# Editing a helical minibinder against formyltetrahydrofolate deformylase

The starting design is an 88-residue helical minibinder modelled against formyltetrahydrofolate deformylase.

Target: MSSTLPPTATILVSCPDRRGLVATLSGFIHANNGNIIHADHHTDRVQGVFLTRLEWSMDGFELERKAIEYEFSKLASELEASWQLHFSDSIPRLAIWVSKQEHCLLDLLWRHQSGELRATIPLIISNHRKLEPIAKQFEIDFHYIPIDKTNRGDRERQQLELLHKYDIDLVVLAKYMQILSPAFLAKFSRVINIHHSFLPAFPGAHPYRRAYQRGVKIVGATAHYVTEELDGGPIIDQEVIRVSHRDSEIDLIRKGKDVERIVLSKAVWLHLQNRVLEYNNRTVVFD

Starting design: SAELDREVRPTWPDIVEFFREAYREDAPPDKLPAILALLDELEAAAARAAAESDDFLSEFAELMFRFAMRVLKVYGPEGYRAMDDGDR

Binder helix 3 lays Phe60, Met64, Phe65 and Met69 across a largely nonpolar target surface that includes Phe198, Ile218 and Ile235, while its Arg66 pairs with target Asp231. Helix 1 meets target Phe202 and forms salt bridges with target Arg210 and Arg214. Helix 4 and the tail add further contacts.

All structures and binding outcomes here are computational estimates, and none has been measured. Each round is compared with the baseline, the best design up to that point.

## Round 1: Phe19Ile

Phe19Ile, in helix 1, leaves predicted binding essentially unchanged. Phe19 rests against target Phe202, whereas isoleucine meets the neighbouring Ala201, and a few contacts elsewhere lapse. A smaller hydrophobic side chain appears adequate here but offers no advantage, so the baseline stands.

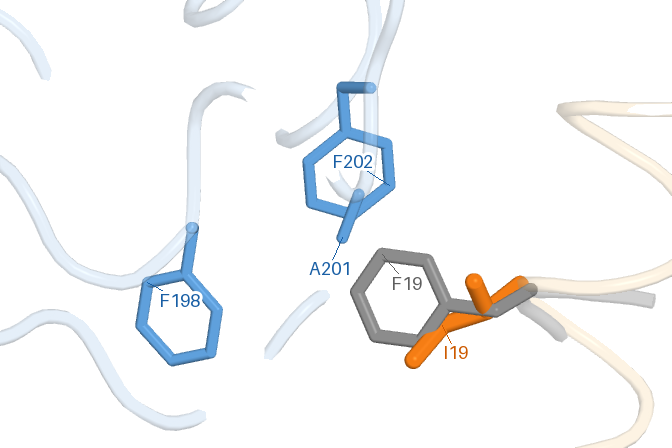
Phe19Ile beside target Phe198, Ala201 and Phe202, with the old side chain in gray, the new one in orange and target residues in blue. These views use one predicted model apiece and draw its polar contacts as dashes; the text counts only contacts that most of the models share.

## Round 2: Lys73His

With Lys73His, in helix 3, the design is predicted to bind more tightly. Both side chains contact target Leu230, but a compact, mostly neutral ring may suit that leucine better than a flexible, charged lysine. Nearby, binder Tyr80 and Met83 gain contacts with target Gln178 and Met177, respectively, and binder Leu72 moves from target Ile179 to His195. His73 enters the baseline.

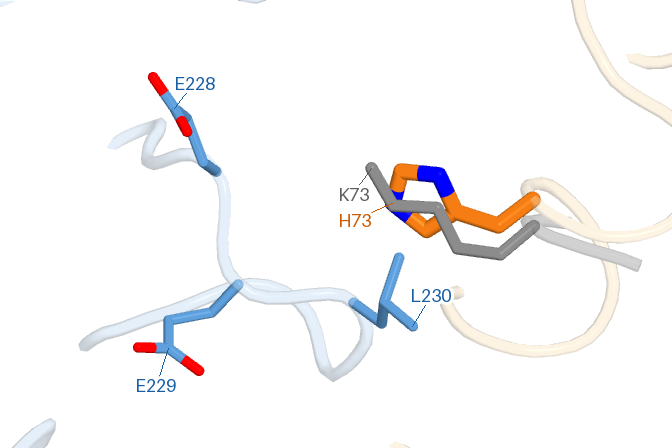
Lys73His with target Glu228, Glu229 and Leu230.

## Round 3: Arg70Ala

Arg70Ala, also in helix 3, gives a predicted loss. Arginine lies along target Leu230 and Asp231, while alanine only grazes Leu230. The long side chain probably helps by covering this loop and placing positive charge near the aspartate. Binder Arg81 also comes close to target Arg152, a potentially repulsive pairing. Arg70 is retained.

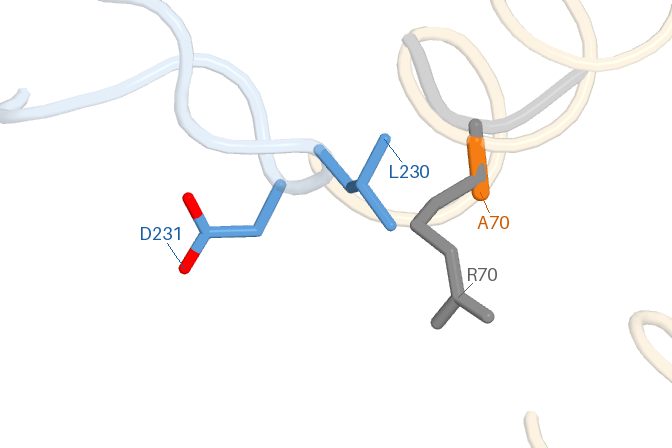
Arg70Ala with target Leu230 and Asp231.

## Round 4: Phe19Met, Met69Ile and Asp87Gly

Combining Phe19Met, Met69Ile and Asp87Gly yields a design predicted to bind worse. In helix 1, position 19 trades target Phe198, its partner in this baseline, for Ala201 and Phe202. In helix 3, Ile69 keeps methionine's contacts with target His195, Asp231 and Gly232. Tail position 87 has no lasting partner as either residue.

Binder Asp84 loses a hydrogen bond to target Asn127, but the contacts do not single out a responsible edit. None is kept.

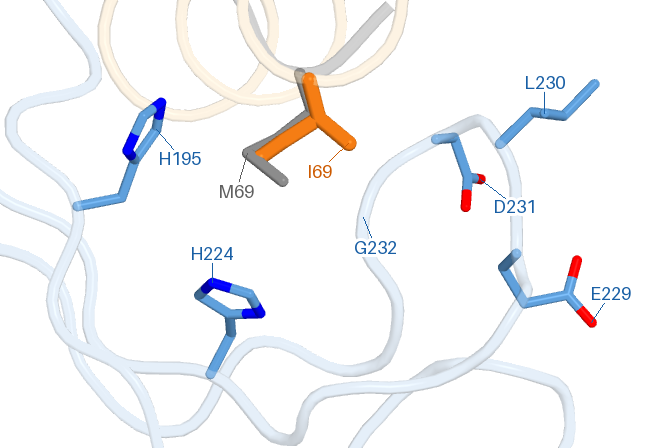
Met69Ile with target His195, His224, Glu229, Leu230, Asp231 and Gly232.

## Round 5: Ala82Tyr

Predicted binding is about the same after Ala82Tyr in helix 4. A glancing contact with target Gly204 becomes a hydrogen bond, but it joins the two backbones and does not involve the added ring. Other gains and losses around the binder's tail may offset one another. Ala82 stays.

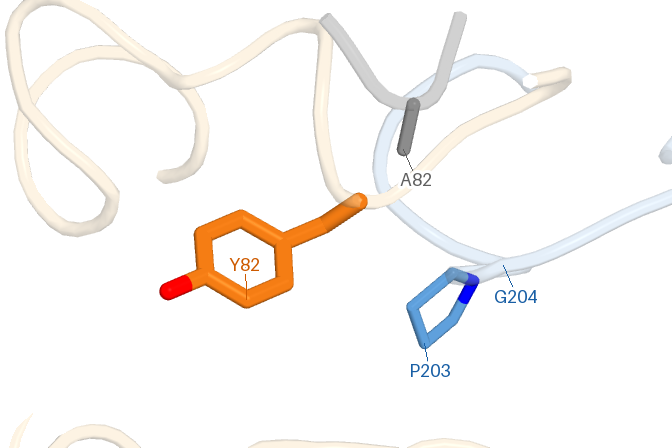
Ala82Tyr with target Pro203 and Gly204, the old binder laid onto the new pose.

## Round 6: Asp26Gly, Arg81Ala and Asp87Tyr

Together, Asp26Gly, Arg81Ala and Asp87Tyr produce a predicted gain. In the tail, where aspartate had no consistent partner, Tyr87 settles among target Gln101, Lys175, His196, Tyr208 and Glu260, hydrogen bonding to Lys175 and Glu260. Tyrosine can supply both a broad packing surface and a polar tip for such a mixed site.

Gly26 gives up a salt bridge with target Arg210, while binder Phe18, Phe19 and Ala22 gain contacts at target Leu199 or Pro200. Ala81 removes a marginally engaged positive charge from near target Lys149. Tyr87 is a plausible contributor, but this round cannot divide the credit. All three edits join the baseline.

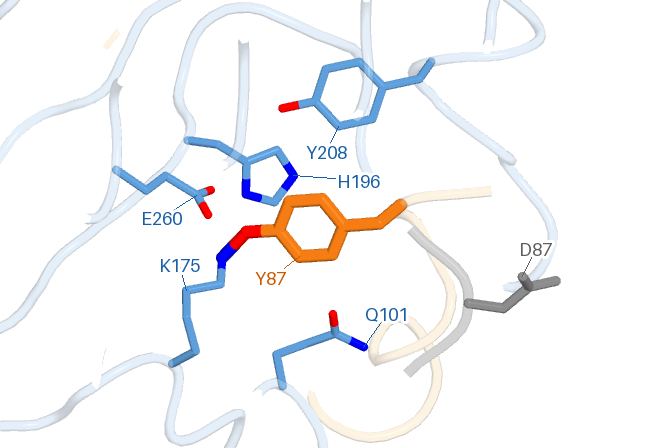
Asp87Tyr with target Gln101, Lys175, His196, Tyr208 and Glu260, the old binder laid onto the new pose.

## Round 7: Phe19Tyr, Glu21Asp and Phe60Glu

Phe19Tyr, Glu21Asp and Phe60Glu bring a large predicted loss, and the binder can no longer be placed reliably on the target. In the baseline, Phe19 covers target Leu199 and Pro200, Glu21 pairs with target Arg214, and Phe60 meets target Phe198 and Ile218.

Putting a carboxylate against nonpolar surface at position 60 is a likely cause. The added hydroxyl at 19 and shorter reach at 21 could also matter. All three are discarded.

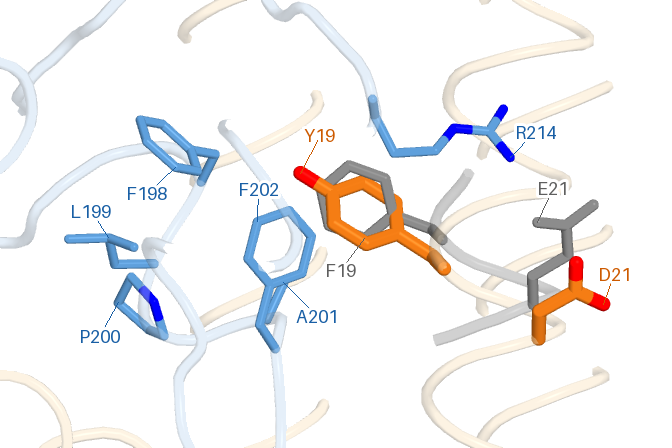
Phe19Tyr and Glu21Asp with target Phe198, Leu199, Pro200, Ala201, Phe202 and Arg214.

## Round 8: Tyr23His, Leu57Arg and Leu72Ala

The design carrying Tyr23His, Leu57Arg and Leu72Ala is predicted to bind far more weakly. Tyr23 sits against target Pro200 and Phe202 and hydrogen bonds to the Ala201 backbone. In the new, shifted pose, His23 merely brushes target Leu230. In helix 3, Arg57 contacts target Val240, which leucine only skimmed, and Ala72 loses leucine's contact with target Ile179.

Binder Phe18 also leaves target Pro200 and Arg210. Weaker anchoring of helix 1 may explain the loss, although no edit is isolated. The baseline is unchanged.

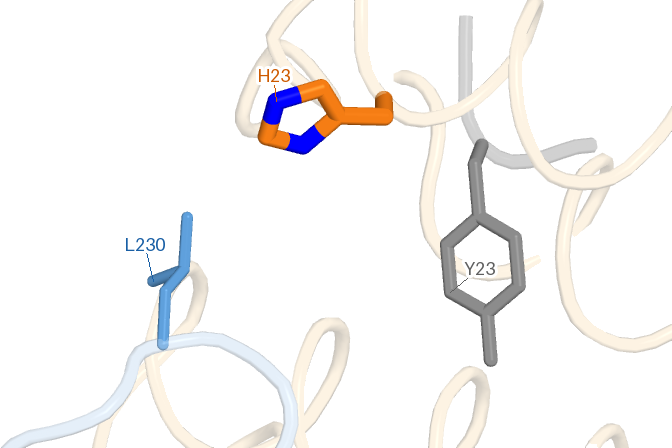
Tyr23His with target Leu230, the old binder laid onto the new pose.

## Round 9: Arg66Leu, Tyr80Met and Tyr87Phe

A large predicted loss follows Arg66Leu, Tyr80Met and Tyr87Phe. Leu66 still touches target Asp231 but cannot reproduce arginine's salt bridge or its hydrogen bonds to the backbone of target Asp231 and Gly233. Met80 keeps target Met177 and Ile179 but loses Gln178. Phe87 forfeits tyrosine's hydrogen bonds and surrounding contacts, meeting target Met177 instead.

Each edit removes a polar group, which suggests that hydrophobicity alone cannot replace these interactions. Their separate costs are unknown, and none is adopted.

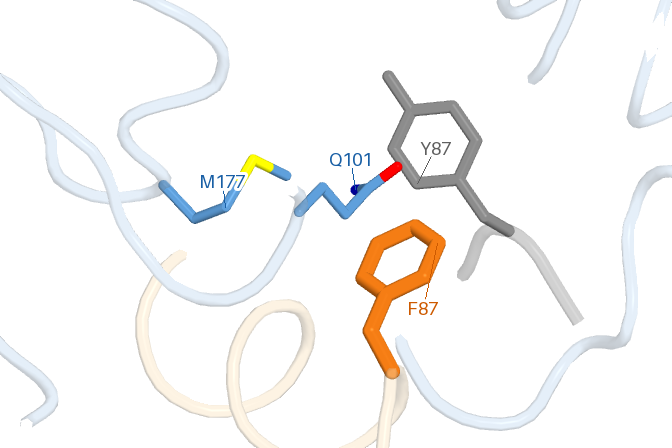
Tyr87Phe with target Gln101 and Met177, the old binder laid onto the new pose.

## Round 10: His73Lys

His73Lys restores the starting residue, and the design is predicted to bind worse. Contact with target Leu230 persists, but binder Tyr23 loses its hydrogen bond to target Ala201, and binder Ala82 leaves target Pro203. As in round 2, histidine is favored, perhaps through its effect on how the whole binder sits. His73 remains.

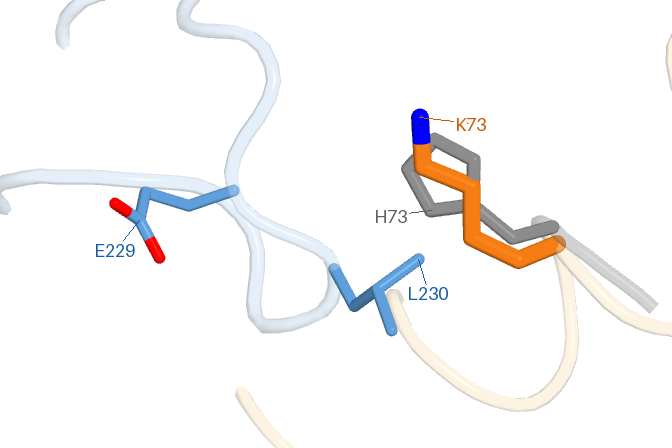
His73Lys with target Glu229 and Leu230.

## Round 11: Tyr80Phe

Tyr80Phe, in helix 4, results in a predicted loss. Either ring lies against target Met177, Gln178 and Ile179, so the direct contacts do not explain the difference. Binder Ala22, Ala82 and Tyr87 lose contacts with target Pro200, Pro203 and His196, respectively, suggesting that the hydroxyl may help position the binder. Tyr80 is kept.

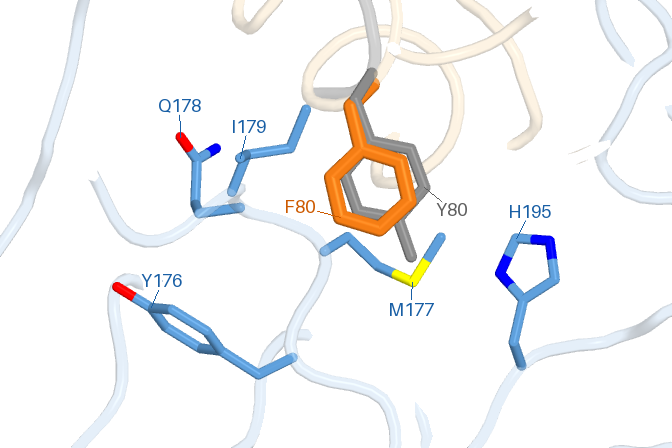
Tyr80Phe with target Tyr176, Met177, Gln178, Ile179 and His195.

## Round 12: Arg88Asn

With Arg88Asn at its C-terminus, the binder is predicted to bind better. Arg88 makes a backbone hydrogen bond to target His206 but sits near the like charge of target Arg209. Neutral Asn88 only lightly meets target Gln101, His206 and Pro207, so relief of repulsion may outweigh the lost bond.

Farther away, binder Glu7 gains a salt bridge with target Arg242, and binder Val8 and Ile15 replace Pro10 and Phe60 against target Ile218. Asn88 is carried forward.

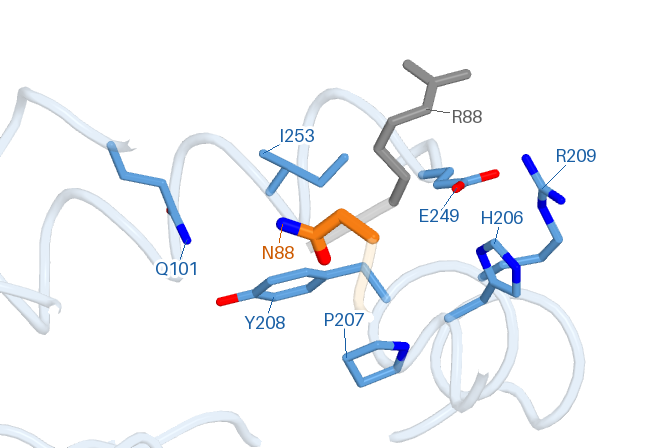
Arg88Asn with target Gln101, His206, Pro207, Tyr208, Arg209, Glu249 and Ile253.

## Round 13: Glu17Ala

Glu17Ala, in helix 1, makes no appreciable difference to predicted binding. Both residues only skirt target Arg214, whose salt bridge comes from binder Glu21. The charge at 17 therefore seems dispensable, but the edit is not adopted.

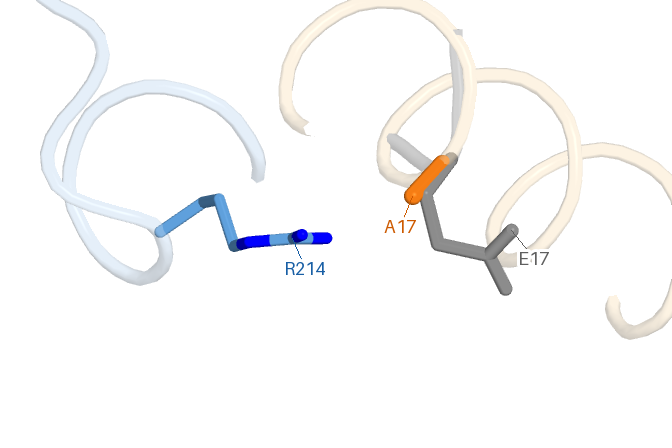
Glu17Ala with target Arg214.

## Round 14: Thr11Ala

Predicted binding holds level with Thr11Ala. Neither side chain at this helix 1 position engages the target consistently, which probably explains the tolerance. The baseline keeps Thr11.

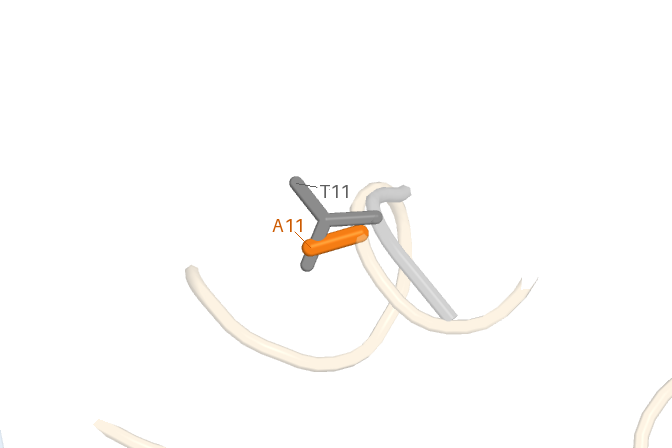
Thr11Ala, with no target residue close enough to be drawn.

## Round 15: Ala46Ser

Ala46Ser, in helix 2, is likewise neutral for predicted binding. The position lies outside the interface with either residue, so the added hydroxyl finds no target partner. Ala46 stays.

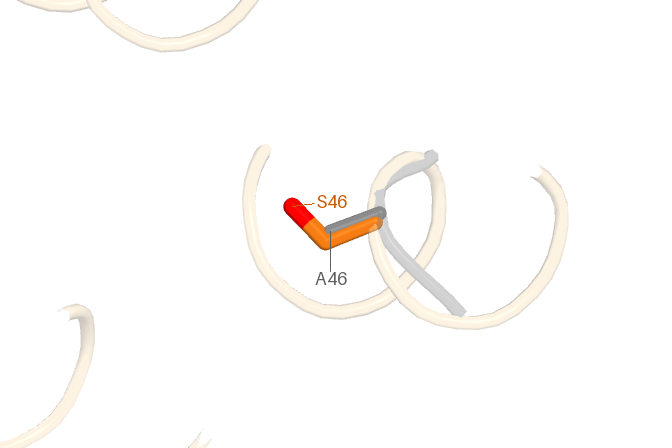
Ala46Ser, with no target residue close enough to be drawn.

## The final design

The best design comes from round 12 and carries Asp26Gly, Lys73His, Arg81Ala, Asp87Tyr and Arg88Asn. It is predicted to bind far more tightly than the start, with a confidently modelled interface.

Final design: SAELDREVRPTWPDIVEFFREAYREGAPPDKLPAILALLDELEAAAARAAAESDDFLSEFAELMFRFAMRVLHVYGPEGYAAMDDGYN

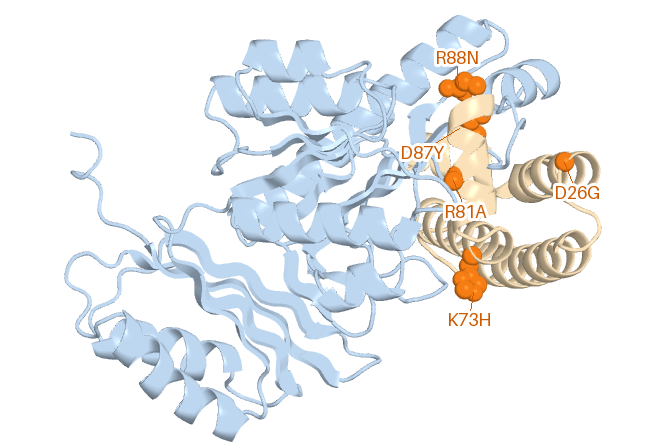
The whole final complex, with the target in pale blue, the binder in pale orange and side chains that differ from the start as orange spheres.

## What this target wants from a binder

The predictions favor a hydrophobic center. Binder Phe18, Phe19, Tyr23, Phe60 and Met64 cover the target stretch from Phe198 to Phe202, while Phe65 and Met69 meet the surface around target Gly232. Support for most of these comes from contacts or combined edits, and position 19 also tolerates isoleucine.

Around that center, the models favor complementary charge: binder Arg66 and Arg70 at target Asp231, and binder Glu21 and Glu25 at target Arg214 and Arg210. Single edits support arginine over alanine at 70, histidine over lysine at 73, tyrosine over phenylalanine at 80 and asparagine over arginine at 88. Tyrosine also appears to suit position 87, where it finally hydrogen bonds to target His196, though it is never tested alone.

The predictions argue against placing charge on the hydrophobic center, stripping polar groups from the anchoring side chains, or leaving a positive residue beside target Arg209. The edits tried at binder positions 11, 17, 46 and 82 offer no predicted benefit.